# A nanobody for a polar patch of strands and loops

How does a binder hold on to a surface that water already suits? This site, on a gamma carbonic anhydrase family protein from Actinomycetota, mixes hydroxyl groups, carboxylates and backbone with a few hydrophobic side chains. Each polar group that gets covered gives up water and needs a new partner. All structures and effects here are computed, and none rests on a binding measurement.

Target sequence: MPIYALGDLVPDIDSSAYIHPEAVVIGNVTIGSESSVWACAVLRGDDGVISVGNRSNVQDGAVIHTTPIYATTIGDNCTIGHLAHLEGCTIEDGALVGTASVVLHDARVQSGALVGANAVVTGGTVVPPGQWL

Starting nanobody: EVQLVESGGGLVQAGGFLRLSCELRGSTSNLRSMAWFRQAPGKEREFVAGMLGGTYYAEFVKGRFTISRDNAKSTVYLQMSSLKPEDTAIYFCARKKYPSYNVASEEYTYWGRGTQVTVSS

Computed backbone of the complex, before any changes:
């Protein structure tokens, strides 16, 4: 079973969401309807909250952590690309986070934004609609 | 589409108890980023308690109020005890679009119509 409580912190996953058997979901994580988490992805909500909205996908090998000061929030209709790393950021509805990219604390990837493959979005950065390299 | 429906308000004597309820209706299936706010006559709307994976309380109500949820009923509760006349206000249920620890009212996208709580001295 790839879904783990951490003490009283129990994942809250919509029954329509797909969690691949090789994924890992730990603690304070909420996943909305029709969302998916794929093989080798890790969502670890130990120090804070991770929230994934509806119809969003967390692709293979993505690693999502969080912080006590900045929650990690993924909106609706988002794509979190293969091997991406997110920590303490907000990914607004419809945004795309590219393969192997890194999005750090207090960053905000706005609706309509595309974070390019291998890009690094440093802490506090606001990524406007359009492409970020 | 998303609706927040409060109930449970009323008139109560000082020292009394009330339980407020907020039912989440619409397309969403969980109680992400739910909070209670209140607004007394002539005052700004202020944060009371929130549920952001854990529970958070304004300093002025800490120890007297408890926020909780029932996922099966899509309902968040505010259990109020040791009520004071100063607690008299309209109590609102609110929900954020993007969960965060910022409790400013401007961060909340969805609001109920409110339920009146009146505490007599």
């Amino acid at each position: 079973m790839p879904i783990y409580a951490l003490g009283d912190l129990v994942p809250d996953i919509d029954s329509s969401a797909y969690i691949h058997p090789e994924a890992v979901v730990i603690g304070n994580v909420t996943i909305g309807s029709e969302s998916s988490v794929w093989a080798c992805a890790v969502l670890r909500g130990d120090d804070g909250v991770i929230s994934v909205g509806n119809r969003s996908n967390v692709q293979d090998g993505a690693v999502i952590h969080t912080t006590p000061i900045y929650a990690t929030t993924i909106g609706d209709n988002c794509t979190i690309g293969h091997l991406a790393h997110l920590e303490g950021c907000t990914i607004e509805d419809g945004a795309l986070v590219g393969t192997a990219s890194v999005v750090l604390h207090d960053a905000r990837v706005q609706s309509g934004a595309l974070v390019g493959a291998n890009a690094v979005v440093t802490g506090g950065t606001v990524v406007p609609p359009g492409q970020w390299l | 589409e998303v609706q927040l429906v409060e109930s449970g308000g009323g008139l109560v004597q000082a020292g009394g108890f009330l339980r407020l309820s907020c039912e989440l209706r619409g397309s969403t299936s969980n109680l992400r980023s739910m909070a209670w706010f209140r607004q007394a006559p002539g005052k700004e709307r202020e944060f009371v308690a929130g549920m952001l994976g854990g529970t958070y309380y304004a300093e002025f109500v800490k120890g007297r109020f408890t926020i909780s949820r029932d996922n099966a009923k899509s309902t968040v509760y505010l259990q109020m005890s040791s009520l004071k006349p100063e607690d008299t206000a309209i109590y609102f249920c609110a929900r954020k679009k993007y969960p965060s620890y910022n409790v400013a009212s401007e961060e909340y996208t969805y609001w109920g119509r409110g339920t009146q709580v009146t505490v007599s001295s």

Numbering runs sequentially along each chain, without an antibody scheme. Every mutant is made from the reference, the best design so far, and compared with it. The starting nanobody has no reliably modelled position on the target.

## The binder's CDR3 and CDR1 loops

What happens with threonine in place of Pro99, in CDR3?

Prediction: The mutant underperforms in silico and is dropped. Threonine frees the backbone and adds a hydroxyl, but neither version docks convincingly, so contacts cannot explain the difference.

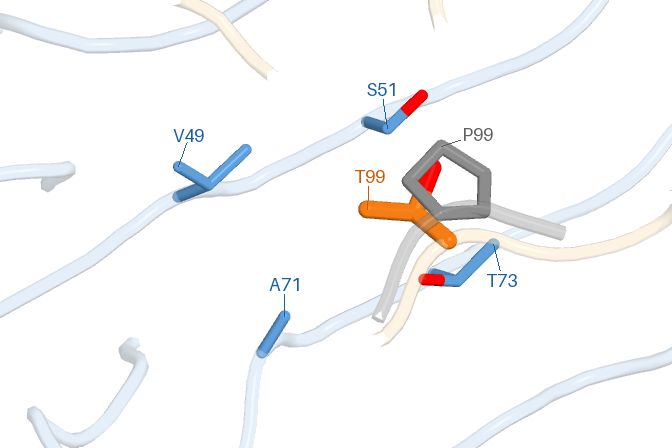
Threonine (orange) in place of Pro99 (gray), with target residues Val49, Ser51, Ala71 and Thr73 (blue). Here and below, any dashes link polar atoms that lie close in one sampled model; the text follows the consensus of the predictions, so the two can differ.

What about lysine in place of Asn30, in CDR1?

Prediction: It outperforms the start in silico and becomes the reference. A defined pose emerges, with Lys30 lying against target Asp12, Ile13, Asp14, Thr30 and Ile31 and forming a salt bridge to Asp12. A long, positive side chain probably suits this acidic patch better than a short, neutral amide.

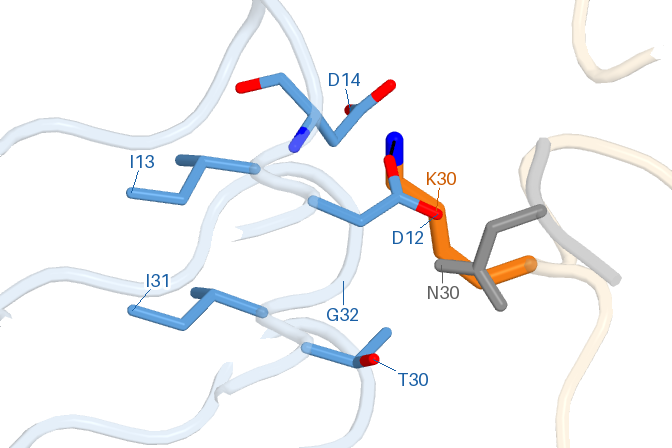
Lysine in place of Asn30, with target Asp12, Ile13, Asp14 and Thr30.

How does histidine in place of Arg32 fare alongside phenylalanine in place of Tyr98?

Prediction: The pair underperforms badly in silico, leaving no dependable pose. In the reference, Arg32 of CDR1 rests on target Thr30 and hydrogen-bonds to Ser51 and the Val52 backbone. Tyr98 of CDR3 contacts target Thr73, Thr90, Glu92 and Asp93, hydrogen-bonding to Asp93's side chain and backbone. Histidine has less reach and phenylalanine lacks the hydroxyl, so either swap could be responsible.

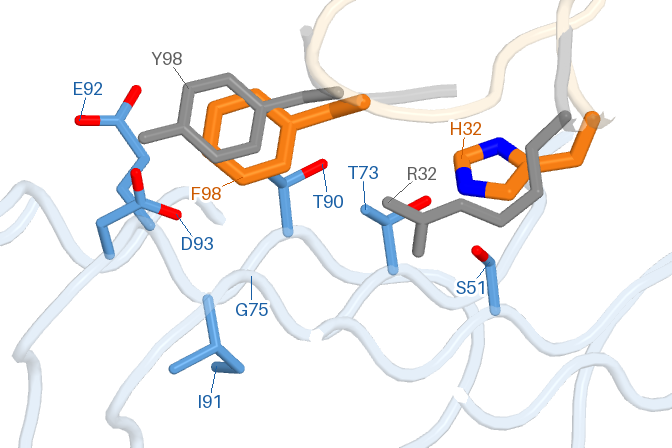
Histidine in place of Arg32 and phenylalanine in place of Tyr98, overlaid on the reference pose, with target Ser51, Thr73 and Asp93.

## Around target Val49

What does glutamate in place of Gly53 do in CDR2?

Prediction: It underperforms by a wide margin in silico. Gly53 only grazes target Asn28 and Val49, and the mutant cannot be placed with confidence. There may be too little room for a charged side chain.

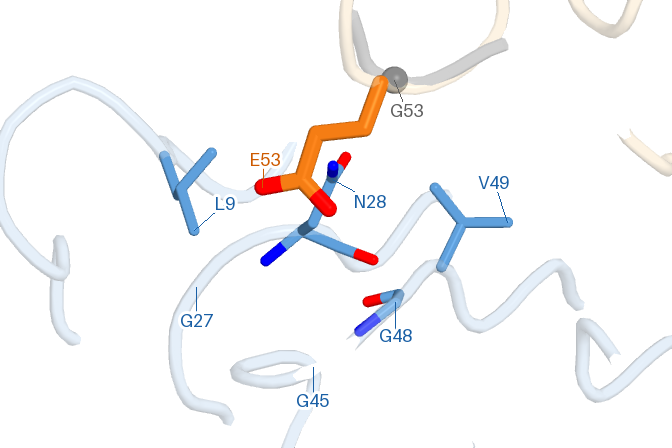
Glutamate in place of Gly53, overlaid on the reference pose, with target Asn28, Gly48 and Val49.

And leucine in place of Gly53?

Prediction: This mutant also underperforms heavily in silico, with no settled pose. Since charged and hydrophobic replacements both suffer, glycine's small size or backbone freedom is probably what matters.

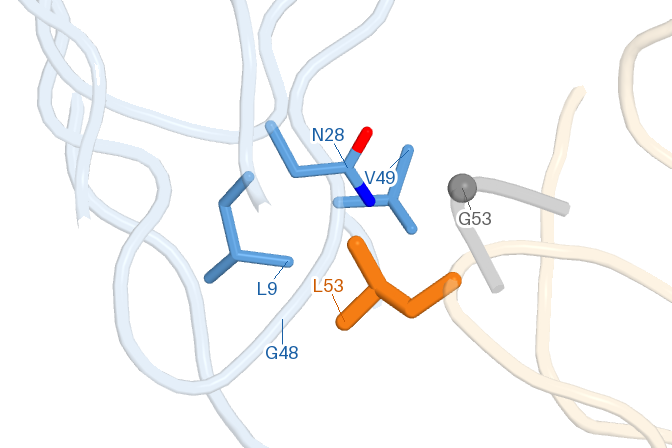
Leucine in place of Gly53, with target Leu9, Asn28, Gly48 and Val49.

What follows from proline in place of Tyr101, in CDR3?

Prediction: In silico, it greatly underperforms. Tyr101 hydrogen-bonds to the backbone of target Val49 and leans on Ile69 and Ala71. Proline has neither its aromatic surface nor a hydrogen-bond donor, and may bend the loop, which could explain why the docking becomes uncertain.

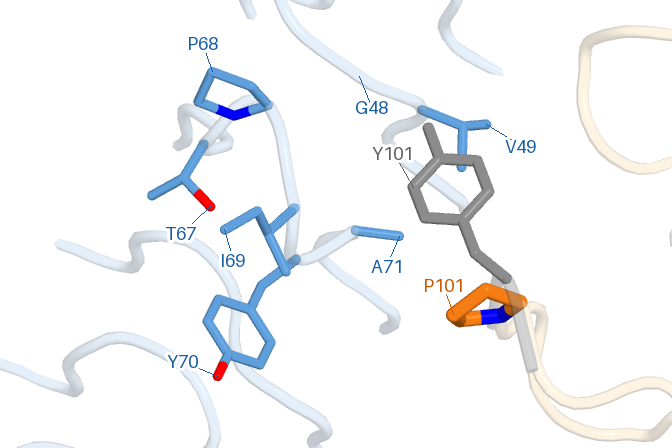
Proline in place of Tyr101, with target Val49, Ile69 and Ala71.

## Beside target Asp12 and Asp14

How does arginine in place of Thr28 affect CDR1?

Prediction: The swap outperforms in silico and joins Lys30 in the reference. Thr28 hydrogen-bonds to target Ser33, whereas Arg28 lies against that serine and forms a salt bridge with target Asp14. The added charge pair seems to outweigh the loss of Lys30's contact with target Ile13.

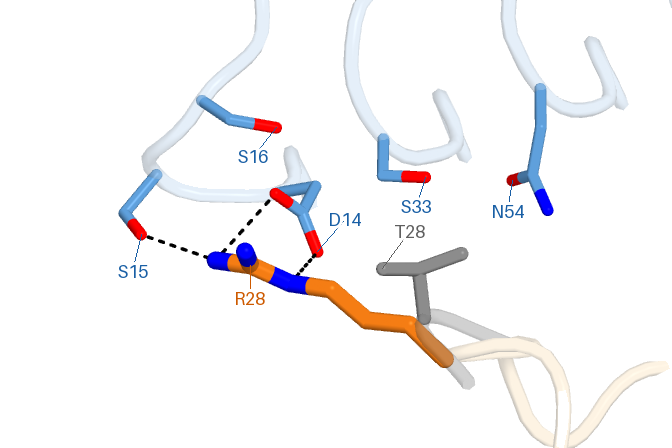
Arginine in place of Thr28, with target Asp14, Ser15 and Ser33.

What comes of asparagine in place of Lys30, together with leucine in place of Pro99?

Prediction: The mutant underperforms sharply in silico and lacks a clear pose. In the reference, Lys30 pairs with target Asp12, while Pro99 touches target Thr73 and bonds to it through the binder backbone. Losing the salt bridge is a plausible cause, but the two effects cannot be separated.

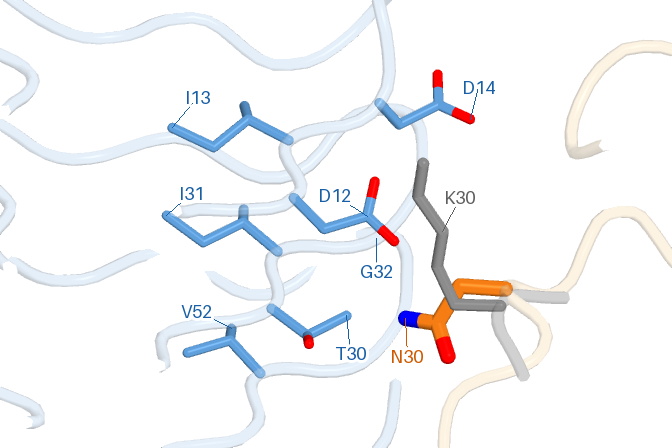
Asparagine in place of Lys30, with target Asp12, Asp14 and Thr30.

What about glycine in place of Lys30, on its own?

Prediction: It underperforms severely in silico, again without a reliable pose. Glycine cannot supply the salt bridge or the packing against target Asp12, Asp14 and Thr30. This single swap supports reading Lys30 as an anchor.

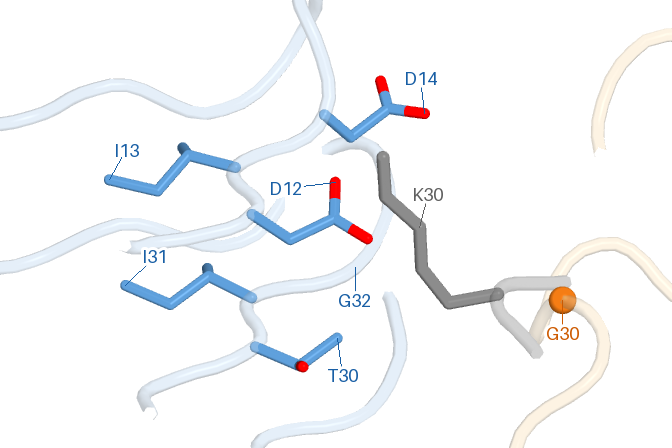
Glycine in place of Lys30, with target Asp12, Asp14 and Thr30.

## Facing target Asp93 and Ser51

What is the effect of alanine in place of Tyr98?

Prediction: The mutant greatly underperforms in silico, and its placement is unresolved. A methyl group can neither cover target Thr73, Thr90 and Glu92 nor hydrogen-bond to Asp93. The tyrosine appears important, though ring and hydroxyl are removed together here.

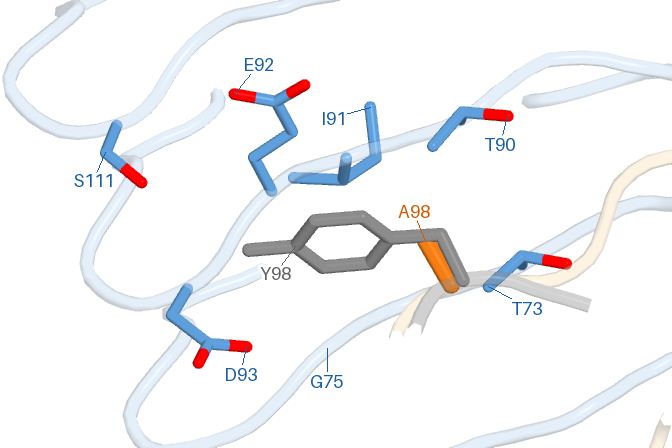
Alanine in place of Tyr98, overlaid on the reference pose, with target Thr73, Thr90, Glu92 and Asp93.

How do isoleucine in place of Arg32 and asparagine in place of Tyr98 fare?

Prediction: Together they underperform badly in silico, with no convincing docking. Isoleucine cannot copy arginine's hydrogen bond to target Ser51, and asparagine is probably too short to reproduce tyrosine's contacts around target Asp93. Each swap's share is unknown.

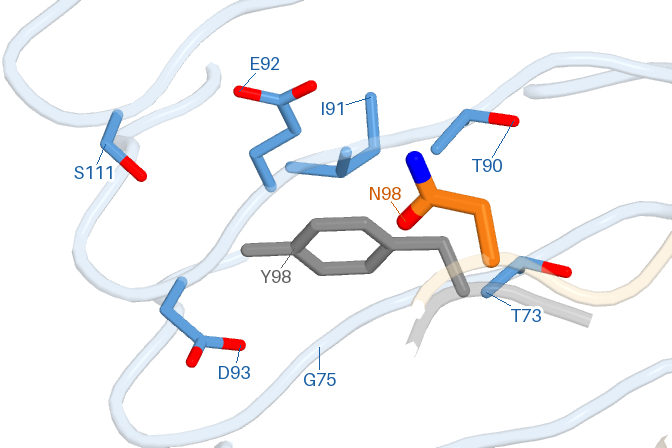
Asparagine in place of Tyr98, overlaid on the reference pose, with target Thr90, Glu92 and Asp93.

What if asparagine in place of Lys30 accompanies tryptophan in place of Tyr98?

Prediction: This combination underperforms heavily in silico and has no trustworthy pose. It removes both the charge facing target Asp12 and the hydroxyl facing target Asp93. Because replacing Lys30 alone can be so costly, the result says little about tryptophan.

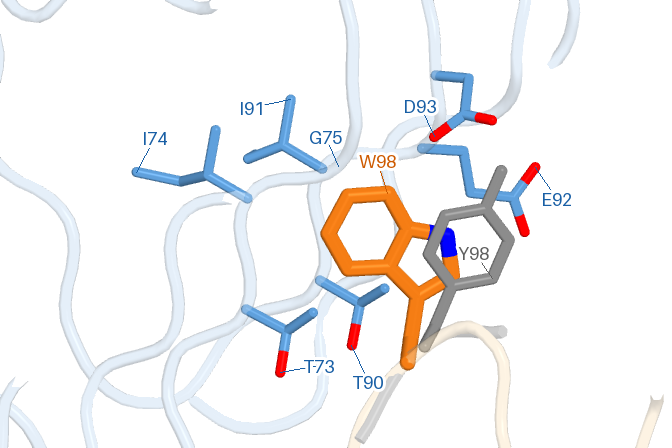
Tryptophan in place of Tyr98, overlaid on the reference pose, with target Thr73, Thr90 and Asp93.

What does aspartate in place of Arg32 do?

Prediction: It underperforms in silico, so the reference stands. Arg32 contacts target Thr30 and Ser51, but Asp32 finds no lasting partner. Arg28 also loses its salt bridge to target Asp14 and its packing with Ser33, and Lys30 slips off target Asp14. The reversed charge may push CDR1 away from the acidic patch.

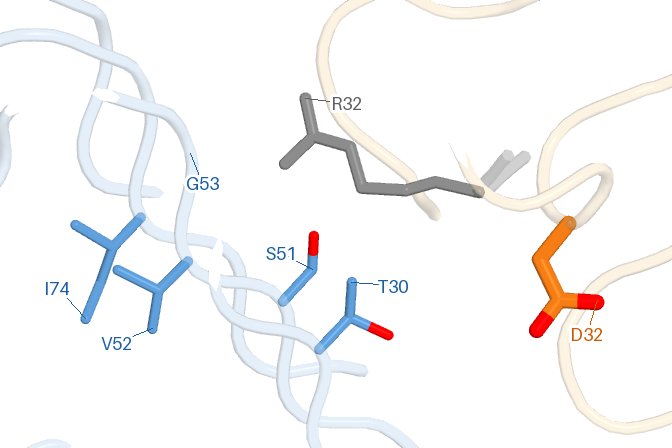
Aspartate in place of Arg32, with target Thr30, Ser51 and Val52.

## CDR3 across target Val49, Thr73 and Asp93

What happens with methionine in place of Pro99?

Prediction: The mutant outperforms in silico and becomes the reference. Met99 keeps the backbone hydrogen bond to target Thr73, while its packing shifts from Thr73 to Val49. Binder Leu52 loses contact with that valine, but Tyr101 gains it, along with a hydrogen bond to the target Thr67 backbone. The backbone of binder Gly53 now bonds to target Asn28. A flexible hydrophobic side chain plausibly helps the loops settle around the valine.

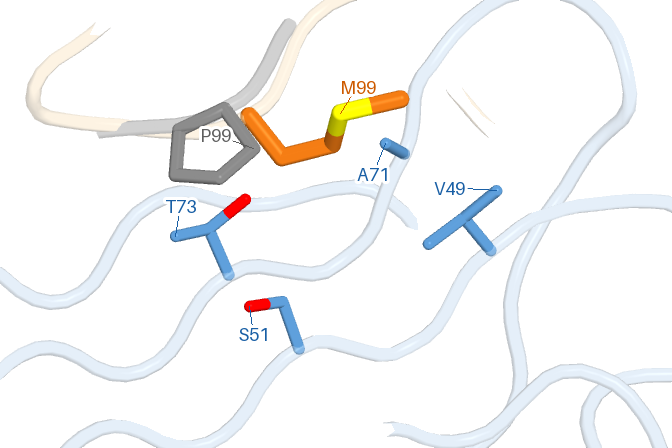
Methionine in place of Pro99, with target Val49, Ser51, Ala71 and Thr73.

How does arginine in place of Lys97 fare with asparagine in place of Ser100?

Prediction: In silico the pair outperforms the reference, and both swaps are kept. Arg97 retains lysine's salt bridge to target Asp93, and Asn100 brushes target Ala71, whereas Ser100 has no consistent contact. Arg28 gains packing with target Asp14 and a backbone hydrogen bond to Ser33. Hydrogen bonds from binder Ser27 to target Asn54 and from Tyr101 to target Thr67 disappear. These mixed changes do not clearly explain the gain, and neither swap can be credited alone.

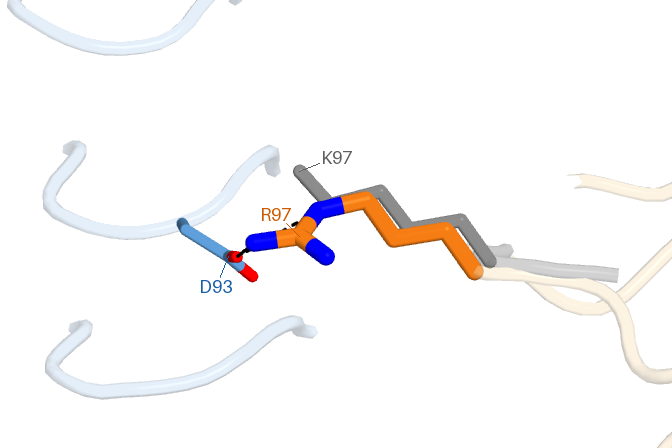
Arginine in place of Lys97, with target Asp93.

## The whole interface

The best design carries Arg28, Lys30, Arg97, Met99 and Asn100. It far outperforms the start in silico, although its interface is predicted with only moderate confidence.

Final nanobody: EVQLVESGGGLVQAGGFLRLSCELRGSRSKLRSMAWFRQAPGKEREFVAGMLGGTYYAEFVKGRFTISRDNAKSTVYLQMSSLKPEDTAIYFCARKRYMNYNVASEEYTYWGRGTQVTVSS

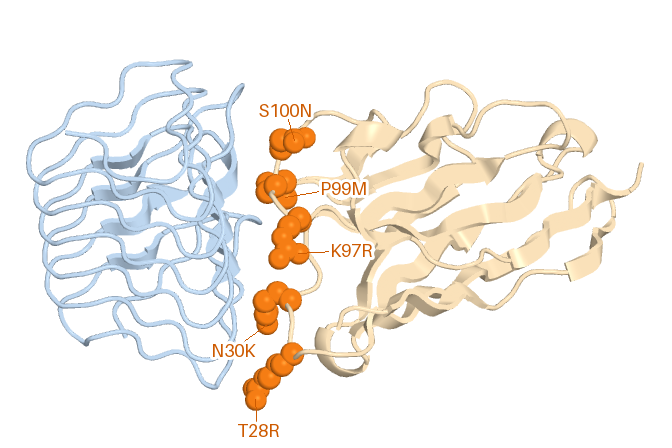
The final complex, with the target pale blue, the binder pale orange and side chains that differ from the start as orange spheres.

What does this target want from a binder? The predictions favor long, positive side chains facing its aspartates: binder Arg28 at target Asp14, Lys30 at Asp12, and arginine or lysine at position 97 beside Asp93. Binder Arg32 adds a hydrogen bond to target Ser51.

They also favor tyrosines at binder positions 98 and 101, which combine broad packing with hydrogen bonds, a methionine at 99 that reaches target Val49, and glycine at 53. The swaps to avoid, by the same predictions, are those that strip away Lys30, make position 32 acidic, add bulk at 53 or trade either tyrosine for a small residue.